# Minibinder mutations at a PAS domain surface

A phenylalanine is the only aromatic residue in the site examined here, on a PAS domain-containing protein from Methanomicrobiales. It lies among nonpolar strand residues, beside a helix rich in acidic side chains. All structures and outcomes below come from a structural model, so they are plausible predictions that no measurement has checked.

Target sequence: METSVPPETDGVDAPALPLEALIDEMERIPEPSVFVLTGGLIAAVNPATARLAGIRVTGMTIAEVLERYGACRADGSRIIPADLPCARALRGEIVDQGERLELGLPDGSVYRALVTSTPVVVEGKVVAALSVLHDFDAYVWGLASSSPPDADGPAEGR

Starting minibinder, 79 residues: SVIEYIRESIERLAREYGIKLVRMELEPGERNGISPVMLYLEFPPEAGGPSTERELAIATDPESVEVALQYIEQLFKKQ

Co-folded model of the target and the binder:
């Protein structure tokens, strides 16, 4: 109900969340999340990202991170920086279904991610993107389980 | 300068919210034509736990600076 950017979509009223809401979401989520500015600079990460990455990734670009962790699509094919979910979101695309990517972690293991990304809009302009790297194995396991945990209520907005 | 503007803004916010700016460094080299500024912050402990350290980067172009400062202000308010 609050003043938002001019609505460009029909249906729900959540095309792009206000910056404050996105920051609150990122800081609360237990999954790795990154805040990316235009130009591809990683400006902030949440604690889960810091643990996953093993090194400082703030101040790196998405292209550098893609190369550093050997990011590829689930089928092993290359992904270029412009096709990353965050880059798509920086162009205004809401990547809410996610893209399956695999990252080679420092300990030699592979992190299988379903990556979502949301544009951050200020005064009608996309100025950043928020990406979440969901654990794909947990996502698939959740789909196979038809019931969420026994405490299913609308009060569990996170 | 943009660097001084960033420093003054962060120092003001840090004082307002009780956050310590540990250091601020200009990252060497360019990233997409812009050298980022690294901020190293220490947040006060929560409920007797340890203090936490956070690292942030700010691109120095005018538009990115303002978005980054808004992010940082919201992060500080959360503390």
């Amino acid at each position: 109900m609050e003043t938002s950017v001019p609505p460009e979509t029909d249906g729900v009223d959540a095309p792009a969340l206000p910056l404050e809401a996105l920051i609150d979401e990122m800081e609360r989520i237990p999954e790795p999340s990154v805040f990316v500015l235009t130009g591809g600079l990683i400006a902030a990460v949440n604690p889960a990202t810091a643990r996953l990455a093993g090194i400082r990734v703030t101040g790196m670009t998405i292209a550098e991170v893609l190369e550093r962790y050997g990011a590829c699509r689930a089928d092993g094919s290359r992904i270029i920086p412009a096709d990353l979910p965050c880059a798509r979101a920086l162009r205004g695309e809401i990547v809410d279904q996610g893209e399956r990517l695999e990252l080679g972690l420092p300990d030699g293991s592979v992190y299988r991610a379903l990556v979502t990304s949301t544009p951050v809009v200020v005064e009608g302009k996309v100025v950043a993107a928020l990406s979440v790297l969901h654990d794909f194995d947990a996502y698939v396991w959740g789909l196979a389980s038809s019931s969420p945990p026994d405490a299913d209520g609308p009060a569990e907005g996170r | 300068s943009v660097i001084e503007y960033i420093r003054e803004s962060i120092e003001r916010l840090a004082r307002e919210y009780g956050i310590k700016l540990v250091r601020m460094e200009l990252e060497p080299g360019e990233r997409n034509g812009i050298s980022p500024v690294m901020l190293y912050l220490e947040f006060p402990p929560e409920a007797g736990g340890p203090s936490t350290e956070r690292e942030l980067a700010i691109a120095t172009d005018p538009e990115s600076v303002e978005v980054a400062l808004q992010y940082i202000e919201q992060l500080f308010k959360k503390q």

The binder's second helix lies across target F35, L37 and I23, while its third strand meets the target's backbone at A43. Each design is compared with the parent, the best sequence up to that point.

## The end of the second helix

Y5->E + K78->R outperforms the starting sequence in silico. Binder K78, at the end of the second helix, only grazes target D24, whereas arginine forms a salt bridge with it and rests against target I23. Binder L75 loses its contact with target E27. Position 5, in the first helix, has no persistent target contact before or after, so the arginine is the likelier contributor, although it is not tested alone. This design becomes the parent.

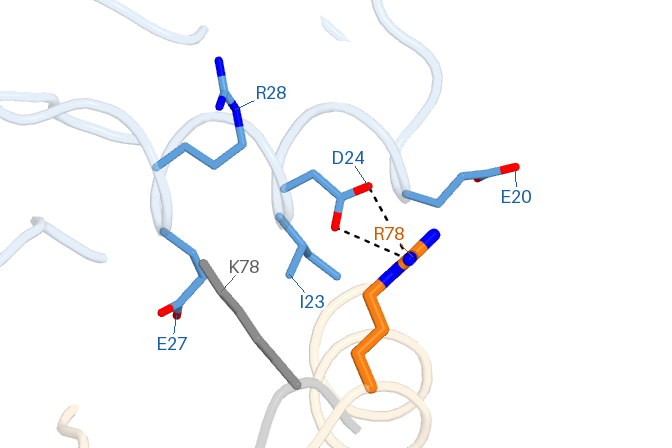
K78->R near target I23, D24 and E27, with the old side chain in gray, the new one in orange and target residues in blue. In every panel, a dashed line is a polar contact in that particular model; a bond that most other predictions lack is treated as absent in the text.

## The strands and the face of the second helix

A57->R + A59->T + E63->L scores far below the parent, and the model cannot place the binder with confidence. In the parent's third strand, A57 sits against target T58 and makes a backbone hydrogen bond with target A43, while A59 brushes target L41. Binder E63, in the second helix, pairs with target K125. Larger side chains may crowd the strand contact, and leucine cannot form the salt bridge, but these effects are not separable.

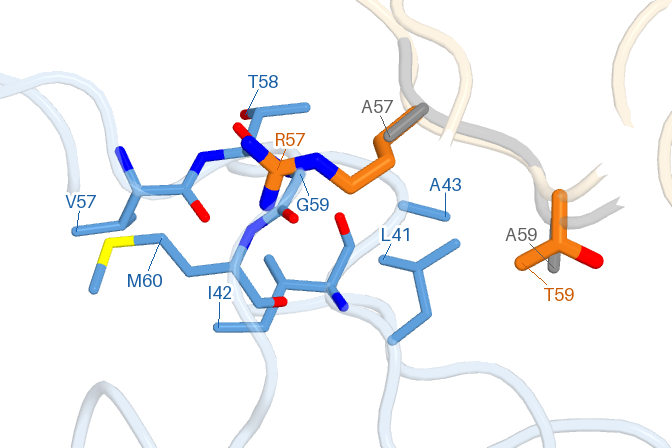
A57->R and A59->T, laid onto the parent's pose, near target L41, A43 and T58.

I58->N + Y71->A + Q74->L gives a large predicted loss, with no reliable bound arrangement. Binder Y71, in the second helix, normally covers target L19, L22, I23 and F35, and alanine would leave much of this nonpolar patch bare. That is a plausible cause, but the design also replaces Q74, which lies against target E20 and I23, and the third-strand I58, which skims target L41.

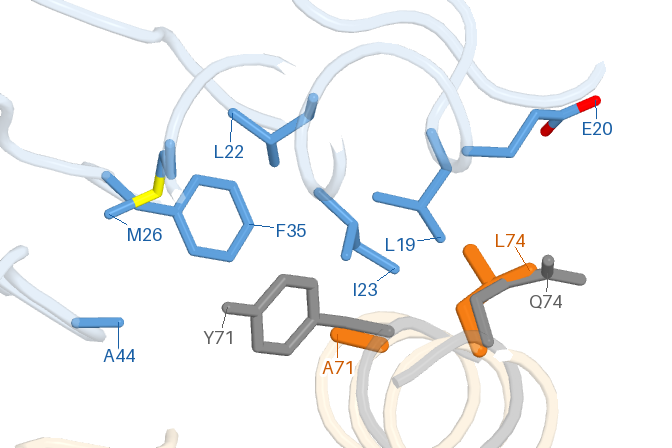
Y71->A and Q74->L, superimposed on the parent's pose, with target L19, E20, I23 and F35.

R31->M + Y40->E + A57->S is far inferior by the score, and its placement is uncertain. Methionine removes the charge with which binder R31, in the first strand, pairs with target E64. The second-strand Y40 makes only glancing contact with target R56, and a glutamate that could complement that arginine does not rescue the design. Serine adds a hydroxyl beside the backbone hydrogen bond to target A43, where there may be little room.

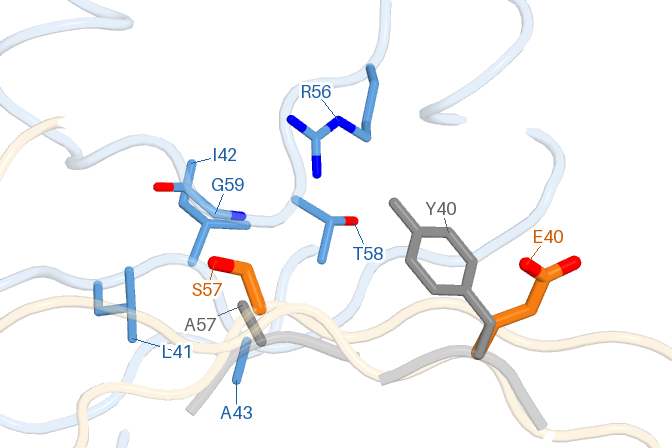
A57->S and Y40->E, laid onto the parent's pose, near target A43, R56 and T58.

V67->N + Q74->Y is predicted to diminish binding sharply, leaving no dependable complex to inspect. Both mutations are in the second helix. Binder V67 nestles against target L37 and V127, whose side chains offer an asparagine no hydrogen-bonding partner. Tyrosine may also be too bulky for the place Q74 occupies beside target E20 and I23.

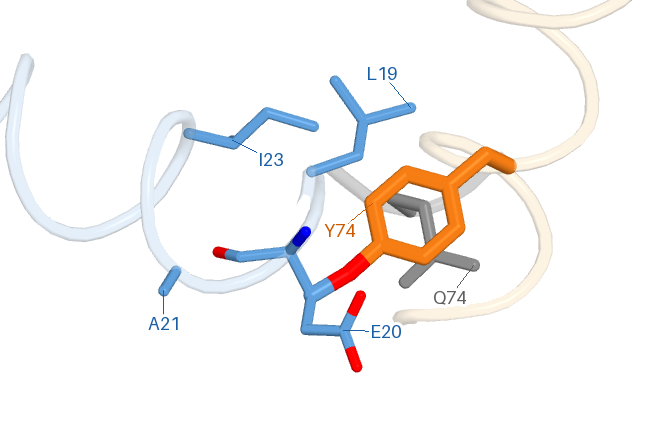
Q74->Y beside target L19, E20 and I23.

A57->V + L75->D underperforms by a wide margin in silico, and the model settles on no clear pose. Valine adds a branched side chain where the parent's alanine lies against target T58. Aspartate replaces a second-helix leucine that touches target I23, bringing negative charge toward the helix that bears target D24 and E27. Crowding, repulsion or both could be responsible, and the first design remains the parent.

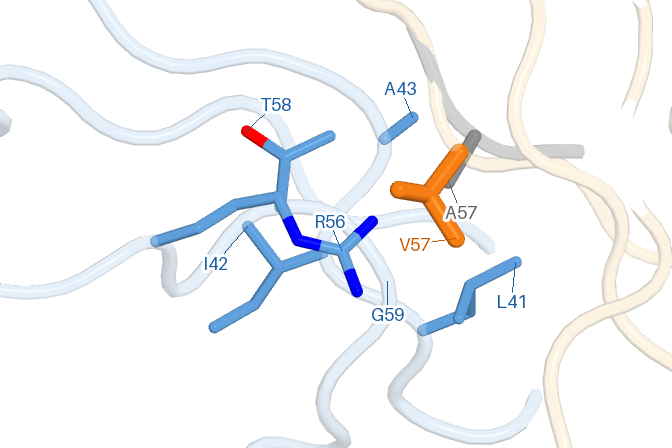
A57->V, placed on the parent's pose, near target L41, A43 and T58.

## The third strand and position 70

R54->Y scores far above the parent. At this third-strand position, a salt bridge with target E27 gives way to a hydrogen bond with the same residue. Contacts also shift around target R56, which gains a salt bridge with binder E55 and loses its contacts with binder E27 and M38. Binder E55 now touches target T58, and M38 reaches target G59. The single mutation accounts for the gain, perhaps by letting the strands settle differently, since the hydrogen bond alone does not obviously explain its size. The tyrosine is carried forward.

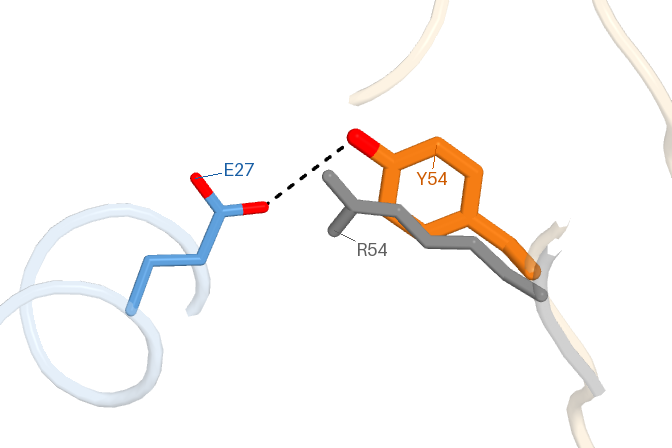
R54->Y next to target E27.

A57->F + I58->M + Q70->M brings a steep predicted loss and no credible docking. In the parent, binder A57 is surrounded by target L41, A43 and T58, and a phenyl ring probably cannot fit without disturbing the backbone hydrogen bond. The other mutations may contribute: I58 lightly touches target L41, and Q70, in the second helix, lies against target L19 and V122.

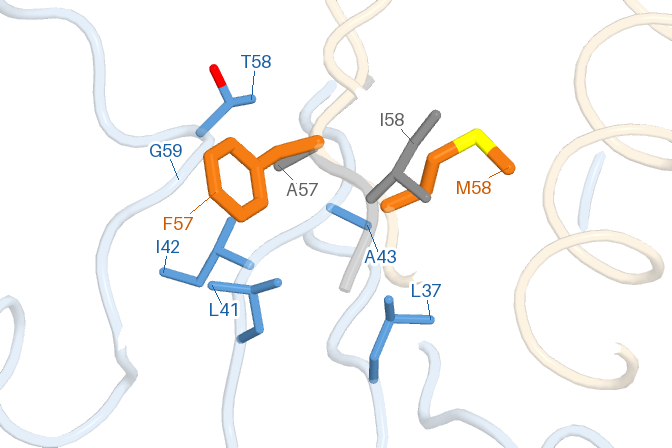
A57->F and I58->M near target L41, A43 and T58.

Q70->L scores about level with the parent. Leucine contacts target L19 and V122 just as glutamine does. Although both partners are nonpolar, a more hydrophobic side chain brings no evident advantage, and the parent keeps Q70.

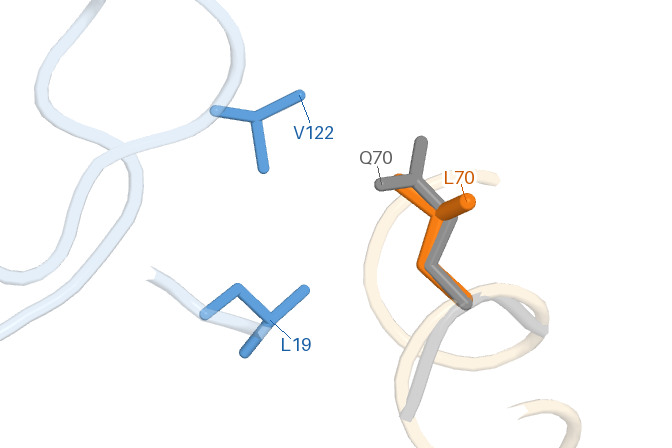
Q70->L with target L19 and V122.

A59->G + Q70->D is inferior to the parent by the score. Aspartate keeps the contact with target L19 but not V122, and binder V67 gains one with target L37. Glycine skims target L37 and L41 as alanine does. A charge against a nonpolar surface may be costly, or glycine may loosen the third strand; this design does not distinguish the two.

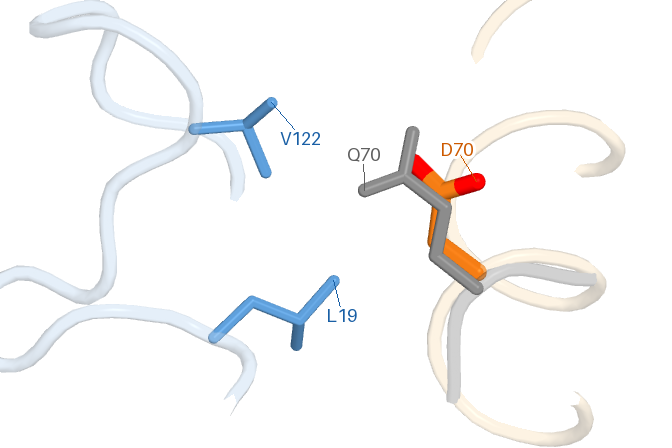
Q70->D with target L19 and V122.

## The first two strands and their neighbors

M24->F + S35->P leaves the score essentially unchanged. These binder positions, in the first and second strands, make no lasting target contact with either the old or the new side chains. Binder R31 picks up packing against target E64, with no apparent benefit, and neither mutation is retained.

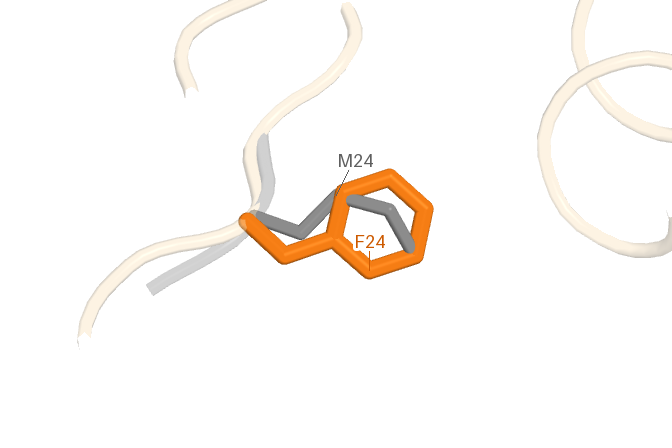
M24->F, with no target residue near enough to be drawn.

M38->R + Y54->F underperforms the parent in silico. Binder M38, in the second strand, lies against target T58 and G59. Arginine there hydrogen-bonds to the backbone of target T58, but also presses its positive charge close to target R56. Phenylalanine lacks the hydroxyl of Y54 and loses the contact with target E27. Either the repulsion or the missing hydrogen bond could explain the result.

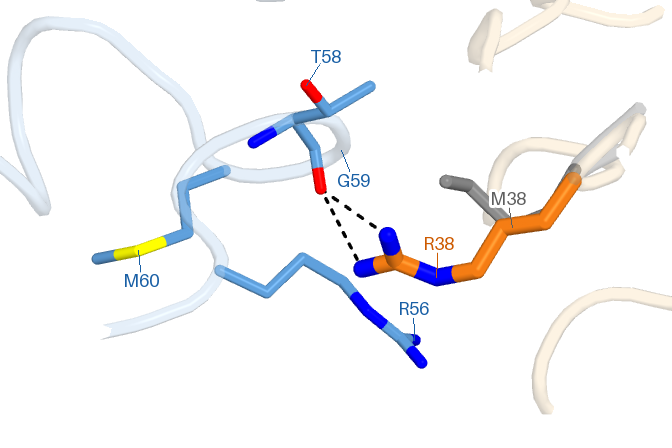
M38->R near target R56, T58 and G59.

With M38->T + L56->Y, the predicted loss is large and the binder's position becomes unreliable. Threonine is shorter than the methionine that reaches target T58 and G59. In the third strand, binder L56 rests on target A43, so a tyrosine ring could push the strand away from its backbone partner. Both explanations are inferred from the parent's contacts.

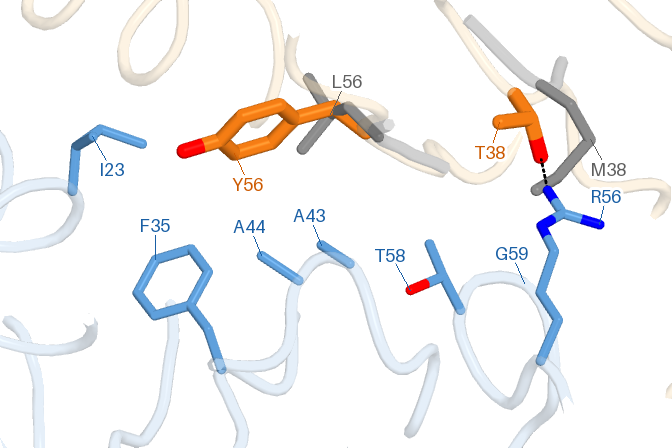
L56->Y and M38->T near target F35, A43, R56 and T58.

## The nonpolar center

P36->F + A68->M + Q70->L is superior to the parent by the score. Binder A68, in the second helix, has no stable target contact, whereas methionine reaches target F35, L37 and A43. In the second strand, F36 keeps proline's contact with target L41 and adds target G59. L70 touches target L19 and V122 as glutamine does.

Elsewhere, binder L56 shifts from target A43 to A44, R31 packs against target E64, and E66 approaches the like-charged target E123. Binder M38 and E55 lose their contacts with target G59 and T58, respectively. Because Q70->L is neutral alone, better nonpolar filling by M68, F36 or both is the likely source of the gain. The design becomes the parent, with all three mutations.

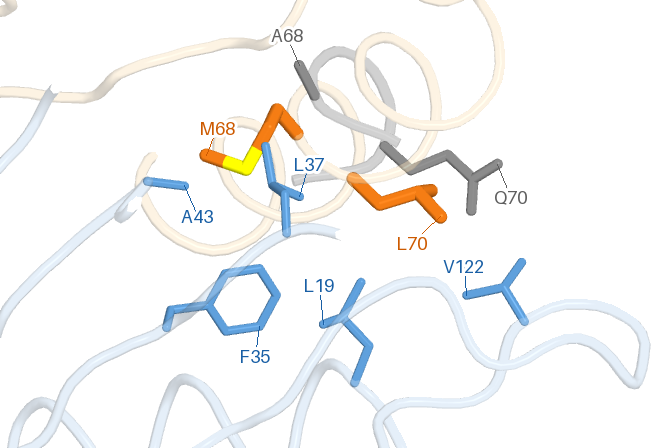
Q70->L and A68->M with target L19, F35, L37, A43 and V122.

L70->N makes no appreciable difference in silico. Asparagine retains target L19 but loses V122, while binder Y71 gains contact with target L19 and binder E66 no longer sits near target E123. These changes may offset one another. The result also suggests that the lost contact with target V122 does not by itself explain the earlier decline with aspartate. The parent keeps L70.

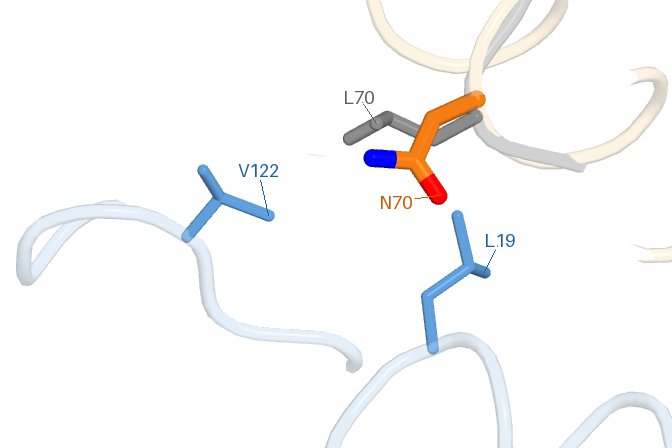
L70->N with target L19 and V122.

N32->S + A57->L + Y71->M falls far below the parent's score and yields no trustworthy pose. Binder N32, in a loop, hydrogen-bonds to target T61, which a shorter serine may not reach. Leucine enlarges position 57 next to target L41 and T58, and methionine removes the flat ring that covers target I23, F35 and A44. Any of the three could contribute.

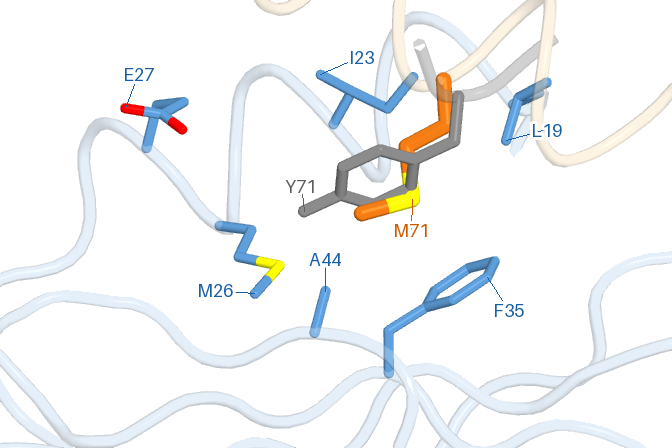
Y71->M near target I23, F35 and A44.

## The loop beside target E64

R31->D + I34->G is predicted to diminish binding. On the first-strand side of this binder loop, aspartate loses arginine's salt bridge and packing with target E64, and binder E30 moves against that glutamate instead. On the second-strand side, glycine gives up isoleucine's light contacts with target G39, L41 and T61. Binder Y54 regains its hydrogen bond to target E27, while L70 leaves target L19. Exchanging attraction for repulsion is a plausible cause, though added flexibility from glycine may also matter. The parent stands.

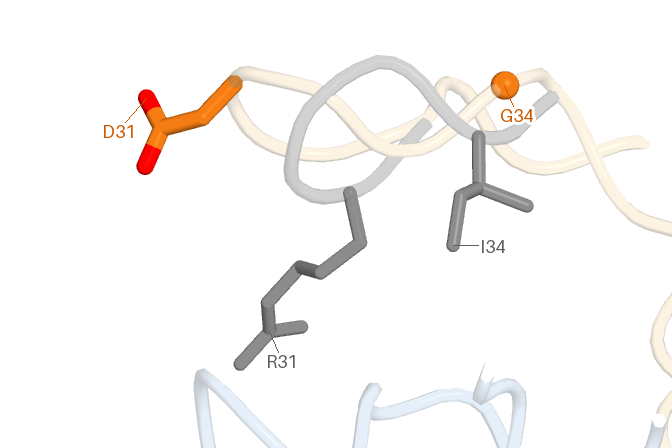
R31->D and I34->G, with the old binder laid onto the new pose and no target residue close enough to be drawn.

## What the predictions favor

The best design carries Y5->E + P36->F + R54->Y + A68->M + Q70->L + K78->R. It scores far above the starting sequence, and its interface is modelled with confidence.

Final sequence: SVIEEIRESIERLAREYGIKLVRMELEPGERNGISFVMLYLEFPPEAGGPSTEYELAIATDPESVEVMLLYIEQLFKRQ

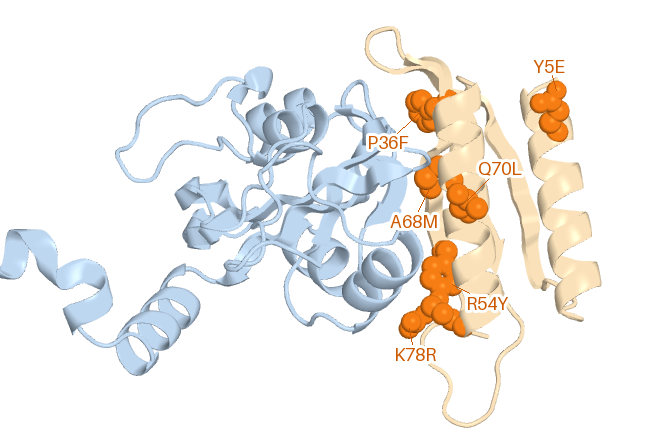
The final complex, with the target in pale blue, the binder in pale orange and side chains that differ from the start as orange spheres.

The predictions favor nonpolar coverage of target F35 and its neighbors by binder V67, M68 and Y71, with a long side chain at 68 and an aromatic ring at 71. Binder F36, M38 and L56 extend this packing to target L41, T58 and A44. Alanine appears best at binder position 57, where the backbone hydrogen-bonds to target A43. Every design with a larger residue there suffers a large predicted loss, although each also carries other mutations.

At the edges, the model favors binder R31 and R78 opposite target E64 and D24, with binder N32 and Y40 hydrogen-bonding to target T61 and R56. Tyrosine at binder position 54 gives the only gain traced to a single mutation, yet its hydrogen bond to target E27 is not a steady feature of the final complex. Binder position 70 accepts glutamine, leucine or asparagine about equally.

The features to avoid, inferred from combined mutations, are added bulk at binder positions 56 and 57, small or polar replacements in the nonpolar center, positive charge beside target R56, and negative charge near target E64 or the acidic helix.